Substitutions in a minibinder against a Bacteroidota membrane-binding protein

The starting design was a helical minibinder of 84 residues, set against a membrane-binding protein from Bacteroidota, or possibly one domain of it. Nothing here rests on measured binding; all structures and effects were predicted.

Target: MTKIVLVIFSFLFIYQLSYSQIVAPVTLPDGWHKVQIQPGVYYDGEILEGRIEGKGIMIWADSSSYSGKWKTNMRHGKGTMKWKNGNTYMGKFKNDEMTKGTYLFANGDKYFGKYEDDKFHGKGKIFKKDGSVEVGVWEHGKKIE

Starting design: MSKKEQAIKAIEEYLEEIKDDPDKADLVAAAEEFLAILKAGDAPDLIQMIFSDAKNVREGVIKYLKSEARRKRQERDADELYKQ

In silico complex, binder last:
Amino acid sequence: MTKIVLVIFSFLFIYQLSYSQIVAPVTLPDGWHKVQIQPGVYYDGEILEGRIEGKGIMIWADSSSYSGKWKTNMRHGKGTMKWKNGNTYMGKFKNDEMTKGTYLFANGDKYFGKYEDDKFHGKGKIFKKDGSVEVGVWEHGKKIE
Amino acid sequence: MSKKEQAIKAIEEYLEEIKDDPDKADLVAAAEEFLAILKAGDAPDLIQMIFSDAKNVREGVIKYLKSEARRKRQERDADELYKQ
Repeated sequence: MTKIVLVIFSFLFIYQLSYSQIVAPVTLPDGWHKVQIQPGVYYDGEILEGRIEGKGIMIWADSSSYSGKWKTNMRHGKGTMKWKNGNTYMGKFKNDEMTKGTYLFANGDKYFGKYEDDKFHGKGKIFKKDGSVEVGVWEHGKKIE
Repeated sequence: MSKKEQAIKAIEEYLEEIKDDPDKADLVAAAEEFLAILKAGDAPDLIQMIFSDAKNVREGVIKYLKSEARRKRQERDADELYKQ
């Protein structure tokens, strides 16, 4: 077993021990914590008044992740969300809703613009992976030109 | 009735309200998943987290389920709608 393999295995073991217990944020003092909050759901970030609030990273059981600002247990402010299918959103959230930013599809296409009900909305741009750019107006996720 | 039992009851009642609505399929899936976690006995402290910002059990459970459903919908709907 090489040095690299031994280091990786030791790191995984230490990581497992740090997250072995499920801990409700409401029981935690204010400050930075690294905890498992549900089976397979991990939070590394700030807790304020028993809530996920401030900066933090969450990794869900399906391997999706969020890194950014939180308020009252909700994604709120600037952040990056990555889903298991390879899609990524980088932008602003308000109470878990996407509001404005870039949605990167796994195929390499991007939408930049605003969102309503988590769908593309208003003036926006699609950047195709072939280099073409589509400018338009969206309503409920559909381009209405 | 314990807070766990109250949460289970609230989820079961809510699930009956929404289970046949095709527009709420993600919410149905989230509700079924959370119900399974609670019935397995794995999440006593998660129940306390739900109540930290809610006036009652039902409000807290629905808020949590909507958050979970939204996260998954944000993945799926973008792909489905973008094809148009």

Helix 4 of the binder lay across the target's strands and adjoining loops. Its Tyr64, Ser67, Arg70, Arg71, Gln74, Glu75 and Asp79 made polar contacts, while Ala78 and Tyr82 met target aromatics, including Phe105. Helix 3 rested against target residues 24 to 26, Gln38 and Arg51. Each variant was built from, and compared with, the best design so far, called the working design.

(1) The interaction between the target and the D79N variant was predicted to be essentially unaffected. In helix 4, Asp79 had hydrogen-bonded to target Asn85 and Asn87, and the neutral amide kept only the bond to Asn87. Neither the charge nor the Asn85 bond seemed essential. The starting design remained the working design.

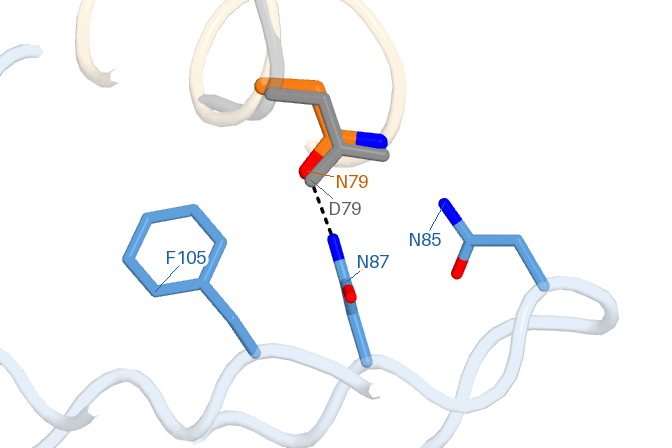
D79N with target Asn85, Asn87 and Phe105, the old side chain in gray, the new in orange and target residues in blue. Here and below, any dashes link polar atoms that lie close in one sampled model; the text follows the consensus of the predictions, so the two can differ.

(2) With D53S/A78M, the binder appeared in the prediction to bind more tightly. Ala78 had touched target Tyr103 and Phe105, and the longer methionine also reached Tyr115 and Phe120. In helix 3, Ser53 stayed against target Arg51 without the former salt bridge, and binder Met49 left target Pro25. Better filling of the aromatic patch was a plausible cause, although neither substitution was tested alone. Both were carried forward.

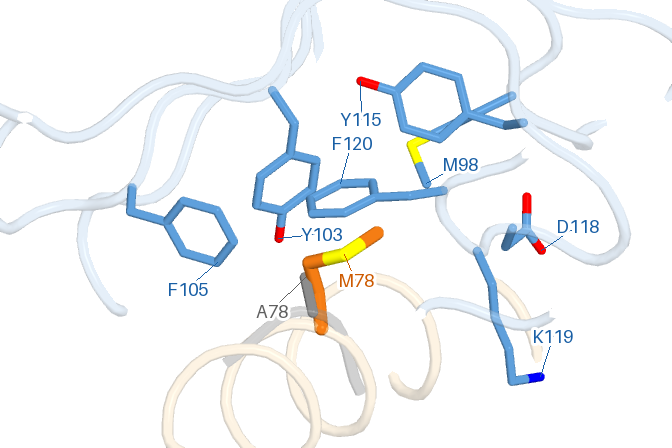
A78M among target Tyr103, Phe105, Tyr115 and Phe120.

(3) S52T was evaluated next and was predicted to bind more weakly than the working design. Ser52 in helix 3 had hydrogen-bonded to the backbone of target Gly50, whereas threonine only grazed target Val26. Its branched side chain may have been unable to present the hydroxyl in the same way. New contacts from binder Asp45 and Gln48 apparently did not compensate, and serine was kept.

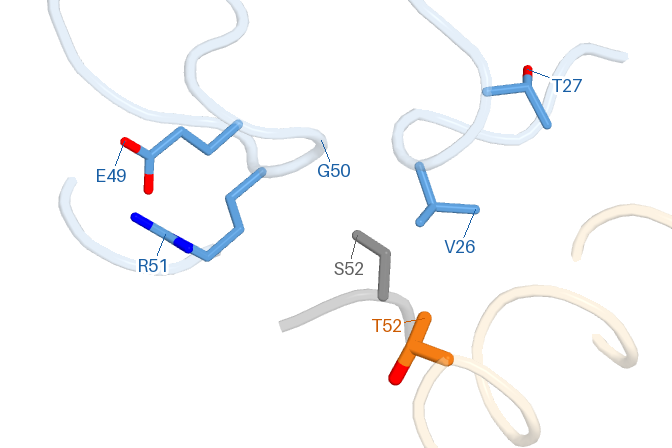
S52T near target Val26, Gly50 and Arg51.

(4) Swapping in Y64R was expected to leave a much weaker binder. Tyr64 in helix 4 had hydrogen-bonded to target Gln38, and the variant could not be placed reliably on the target. A flexible, charged chain may have been a poor replacement for the rigid ring, but no contacts were available to show this. Tyrosine stayed.

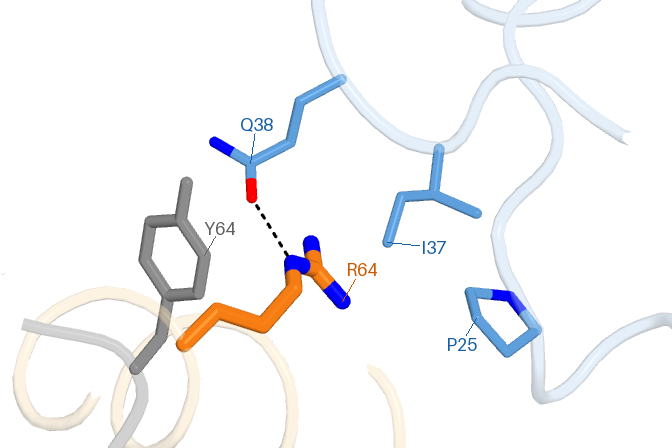
Y64R with target Pro25, Ile37 and Gln38.

(5) In predicted binding, L46P/Q74E made the binder inferior to the working design. Gln74 in helix 4 had hydrogen-bonded to target Arg75, Asp118 and the backbone of Asp96. Glutamate formed a salt bridge with Arg75 but lost the other bonds, as well as contact with target Met98, and brought like charge close to Asp118. Position 46 in helix 3 touched the target only lightly with either residue. Repulsion and proline's effect on the helix could each have contributed, and neither substitution was kept.

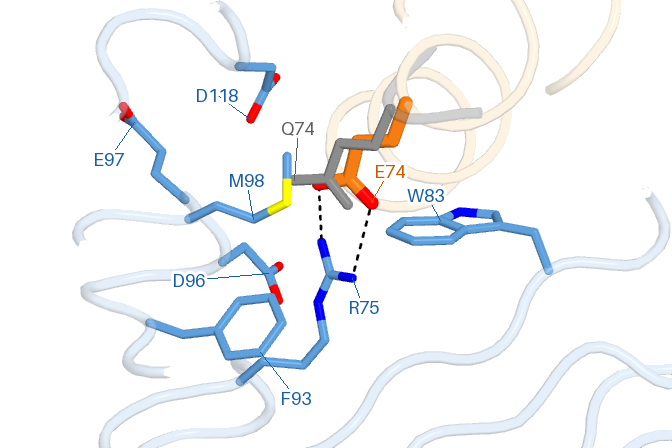
Q74E with target Arg75, Trp83, Asp96, Met98 and Asp118.

(6) Once the binder acquired Q74L, the modelled complex was far less stable. Leucine still lay against target Trp83, Met98 and Asp118, but all the hydrogen bonds at this position disappeared. Binder Glu75 also came near the like-charged target Asp62, and binder Met78 lost target Tyr115. The site evidently needed the amide's donor and acceptor as well as its bulk, and glutamine was retained.

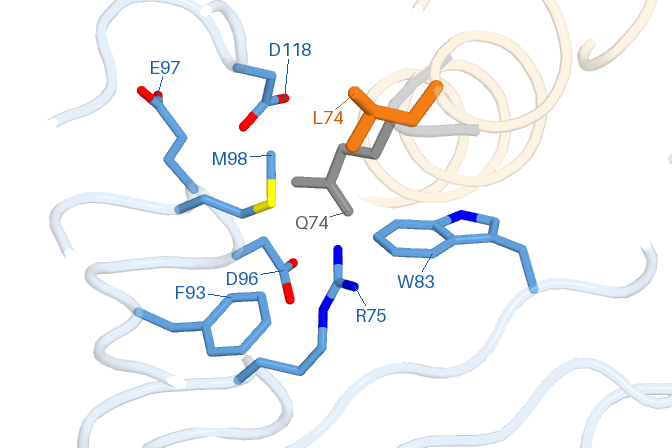
Q74L with target Arg75, Trp83, Asp96, Met98 and Asp118.

(7) The predicted interaction between the target and the S53A/R71N variant suffered severely. Arg71 in helix 4 had lain along target Trp60 and Met81, formed a salt bridge with Asp62 and hydrogen-bonded to Ser64, while binder Ser53 had touched target Arg51. No dependable binding arrangement emerged. Asparagine lacks arginine's reach and charge, but its effect could not be separated from that of Ala53. Both were discarded.

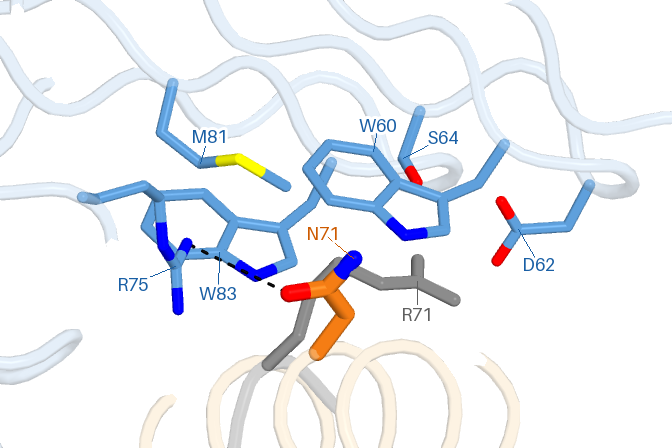
R71N with target Trp60, Asp62, Ser64 and Met81.

(8) With M49E/S53A, the modelled binder appeared to bind far less tightly. Met49 in helix 3 had rested against target Ile52, whereas glutamate found no consistent partner. The binder repositioned: Ala53 brushed target Leu12, and binder Ile50, Val57 and Val61 met target Ile8, Tyr15 and Tyr19, respectively. A charge facing the nonpolar Ile52 may have been unfavorable, though Ala53 could also have been responsible. Neither was adopted.

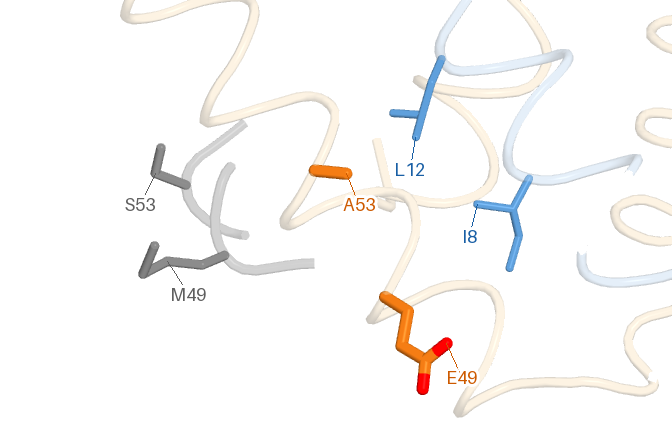
M49E/S53A near target Ile8 and Leu12, with the old binder laid onto the new pose.

(9) R71G, evaluated alone, was predicted to bind far more weakly than the working design, and its position on the target was uncertain. Glycine removed the side chain that had spanned target Trp60, Met81, Asp62 and Ser64. It also tends to destabilize helices, so lost contacts and a looser helix 4 may both have mattered. Arginine was kept.

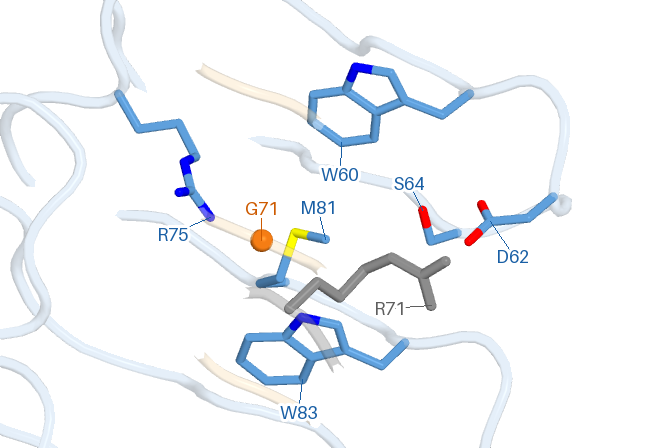
R71G with target Trp60, Asp62, Ser64 and Met81.

(10) Swapping in S53A/E75D left a much weaker binder by prediction. Like Glu75 in helix 4, the shorter aspartate touched target Trp83 and Asn85, but it exchanged a bond to the Asn85 backbone for bonds to the Asn85 and Asn87 side chains. The binder again moved, taking Ala53 from target Arg51 toward Leu12. This recurrence cast suspicion on S53A without isolating it. The working design was unchanged.

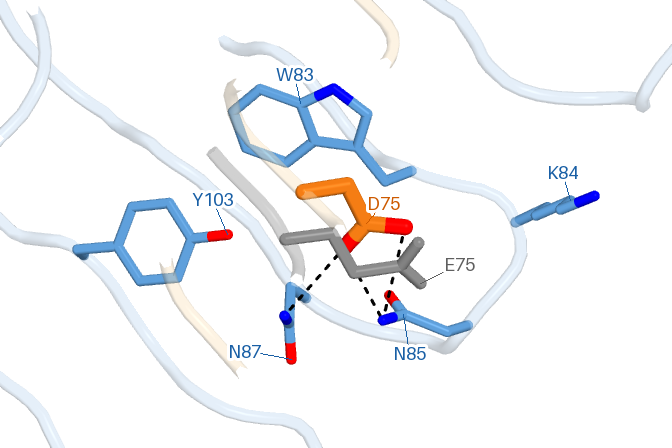
E75D with target Trp83, Lys84, Asn85 and Asn87.

(11) In terms of expected binding, D79E put the binder roughly on par with the working design. Like asparagine earlier, glutamate kept the hydrogen bond to target Asn87 and lost that to Asn85. Binder Gln48 and Met49 gained contacts with target Val26 and Asn73, respectively. Position 79 thus seemed tolerant of modest changes in length or charge, and aspartate stayed.

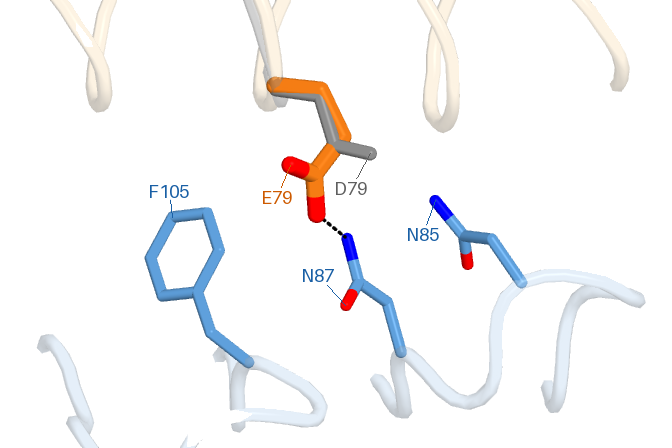
D79E with target Asn85, Asn87 and Phe105.

(12) When the binder acquired E68Q, the computed complex was about as stable as before. Glu68 in helix 4 had hydrogen-bonded to target Trp60, which glutamine only skimmed. That bond apparently contributed little. The substitution was not carried forward.

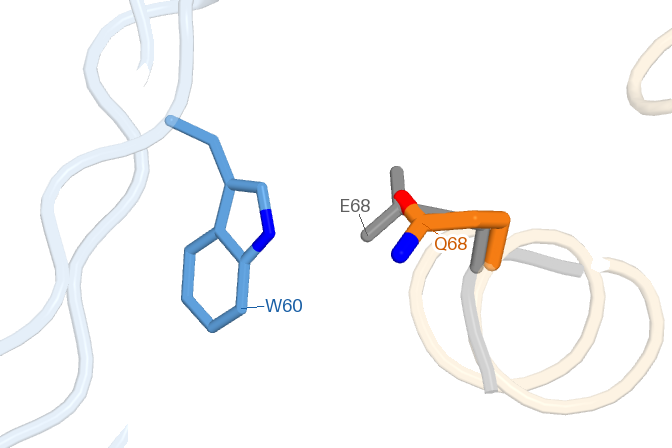
E68Q beside target Trp60.

(13) The interaction between the target and the Q74Y variant was predicted to suffer greatly, and no trustworthy placement was found. Tyrosine was probably too large for the space beside target Trp83 and Met98, and unable to reproduce glutamine's bonds to target Arg75, Asp96 and Asp118. Gln74 remained.

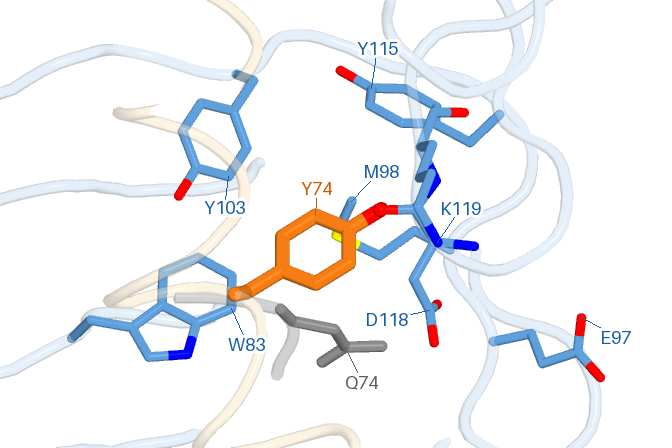
Q74Y with target Trp83, Met98, Tyr103 and Asp118.

(14) With I37R/R71L, the binder appeared in the model to bind much less tightly. Leu71 preserved contact with target Trp60 and Met81 but could not bond to Asp62 or Ser64. In helix 2, Arg37 made only glancing contact with target Pro39, against which isoleucine had rested. The binder shifted, and its Tyr64, Ser67 and Glu68 lost their hydrogen bonds to the target. Either substitution could have contributed, and both were dropped.

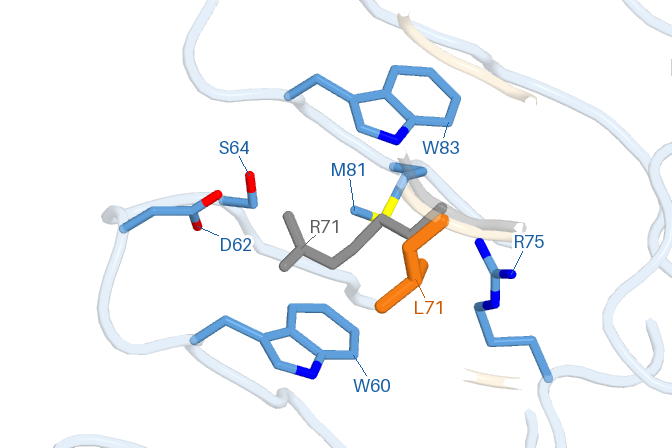
R71L with target Trp60, Asp62, Ser64 and Met81.

(15) Y64E/Q74S was evaluated and was expected to bind far more weakly than the working design. No reliable complex was obtained. Glutamate replaced the ring that had bonded to target Gln38, and serine was probably too short to bridge target Arg75, Asp96 and Asp118. Their separate effects were unknown, and neither was kept.

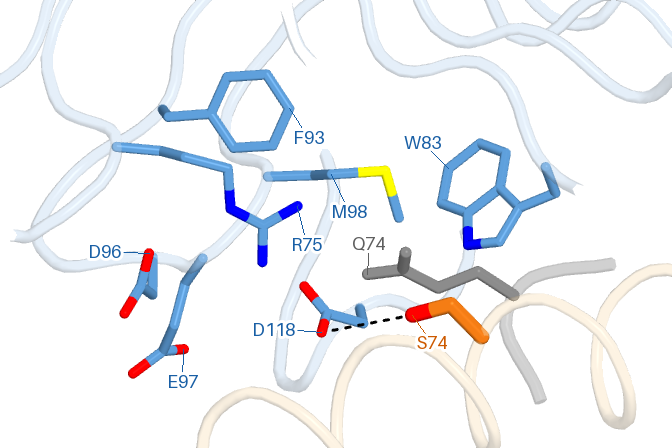
Q74S with target Arg75, Trp83, Asp96 and Asp118.

(16) Swapping in V57P gave a stronger binder in the prediction. Neither valine nor proline made lasting contact with the target from this position early in helix 4. Binder Met49 gained target Asn73, but that had also occurred in variant 11 without benefit, so the contacts did not explain the result. Proline may have stiffened the start of the helix. This variant became the working design.

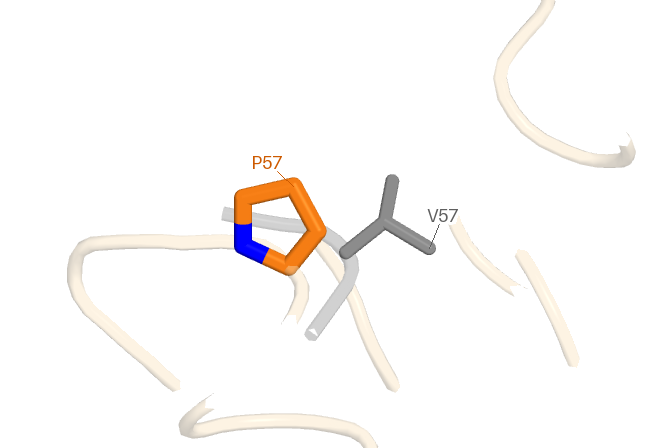
V57P, with no target residue close enough to be drawn.

(17) For predicted binding, R71L/E75D made the binder greatly inferior to the working design. Leu71 again kept the contacts with target Trp60 and Met81 while losing Asp62 and Ser64. Asp75 hydrogen-bonded to target Asn85 but gave up glutamate's salt bridge to Lys84 and its bonds to the backbone of both residues. Binder Ser52 also left target Gly50. Lost polar contacts at either substituted position could have accounted for the decline, and the pair was rejected.

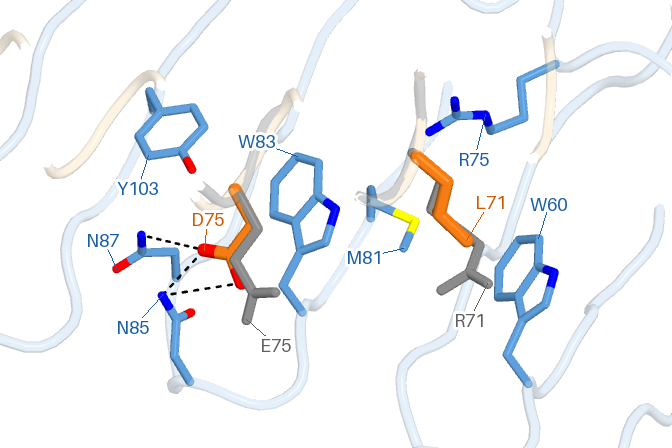
R71L/E75D with target Trp60, Met81, Trp83 and Asn85.

(18) After the binder acquired D45V, the complex was predicted to be more stable. Asp45 in helix 3 had only brushed target Leu28, Val35 and Gln36, whereas valine settled against target Leu28 and Ile37. A nonpolar side chain presumably suited this hydrophobic surface better than a carboxylate, which is costly to remove from water. The substitution was carried forward.

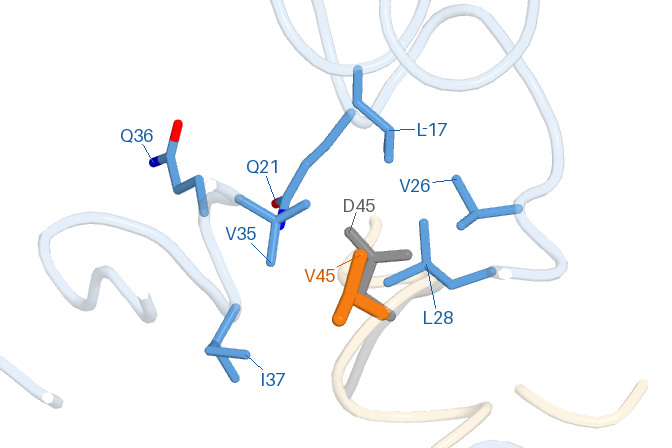
D45V with target Leu28, Val35, Gln36 and Ile37.

(19) The computed interaction between the target and the I50G/R71A variant suffered markedly. Ala71 retained only the main-chain hydrogen bond to target Trp83, and binder Gln74 lost its main-chain bond to target Tyr103. In helix 3, Gly50 gave up isoleucine's slight contact with target Asn73. Losing arginine's side chain was a likely cause, though glycine may also have loosened helix 3. Neither substitution was retained.

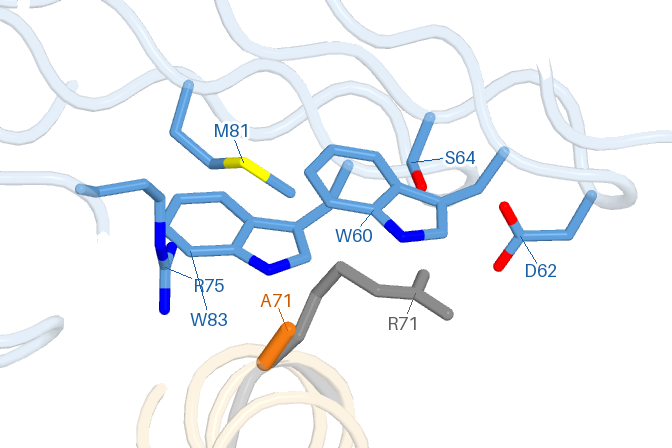
R71A with target Trp60, Asp62, Ser64, Met81 and Trp83.

The best design overall was variant 18, carrying D45V/D53S/V57P/A78M. It was predicted to bind far better than the starting design, and its interface was modelled with confidence.

Final design: MSKKEQAIKAIEEYLEEIKDDPDKADLVAAAEEFLAILKAGDAPVLIQMIFSSAKNPREGVIKYLKSEARRKRQERDMDELYKQ

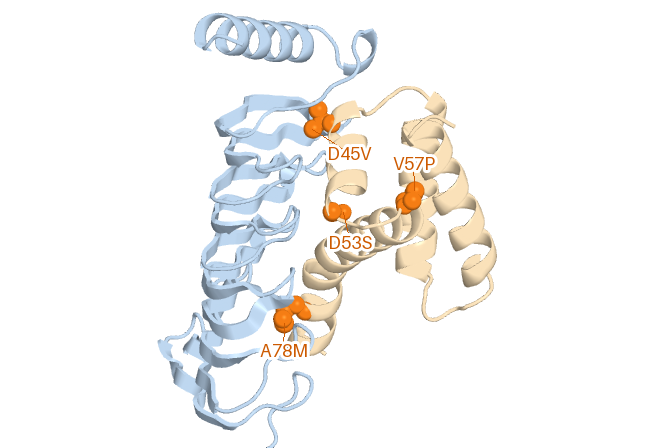
The final complex, with the target in pale blue, the binder in pale orange and side chains that differ from the start as orange spheres.

The predictions favored a precisely matched polar center on helix 4. Binder position 71 was best served by arginine, whose long chain covered target Trp60 and Met81 while its tip engaged Asp62 and Ser64. Position 74 called for glutamine, able to accept a hydrogen bond from target Arg75 and donate to Asp118 and the Asp96 backbone. Binder Tyr64, facing target Gln38, and Ser52, beside target Gly50, were also worth preserving. Binder Arg70 and Tyr82 added contacts but were never varied.

On either side of this center, the predictions favored hydrophobic side chains: valine at binder position 45 against target Leu28 and Ile37, and methionine at 78 among the target aromatics, although the latter arrived together with Ser53. Proline at 57 helped without touching the target, and positions 68 and 79 tolerated conservative polar changes. The changes to avoid were shortening or neutralizing Arg71, replacing Gln74 with a nonpolar or bulky residue, putting a charge at 64 and branching Ser52. Q74E, Q74S, M49E, S53A and E75D also appeared only in poorer variants, but always alongside another substitution, so their individual effects remained unresolved.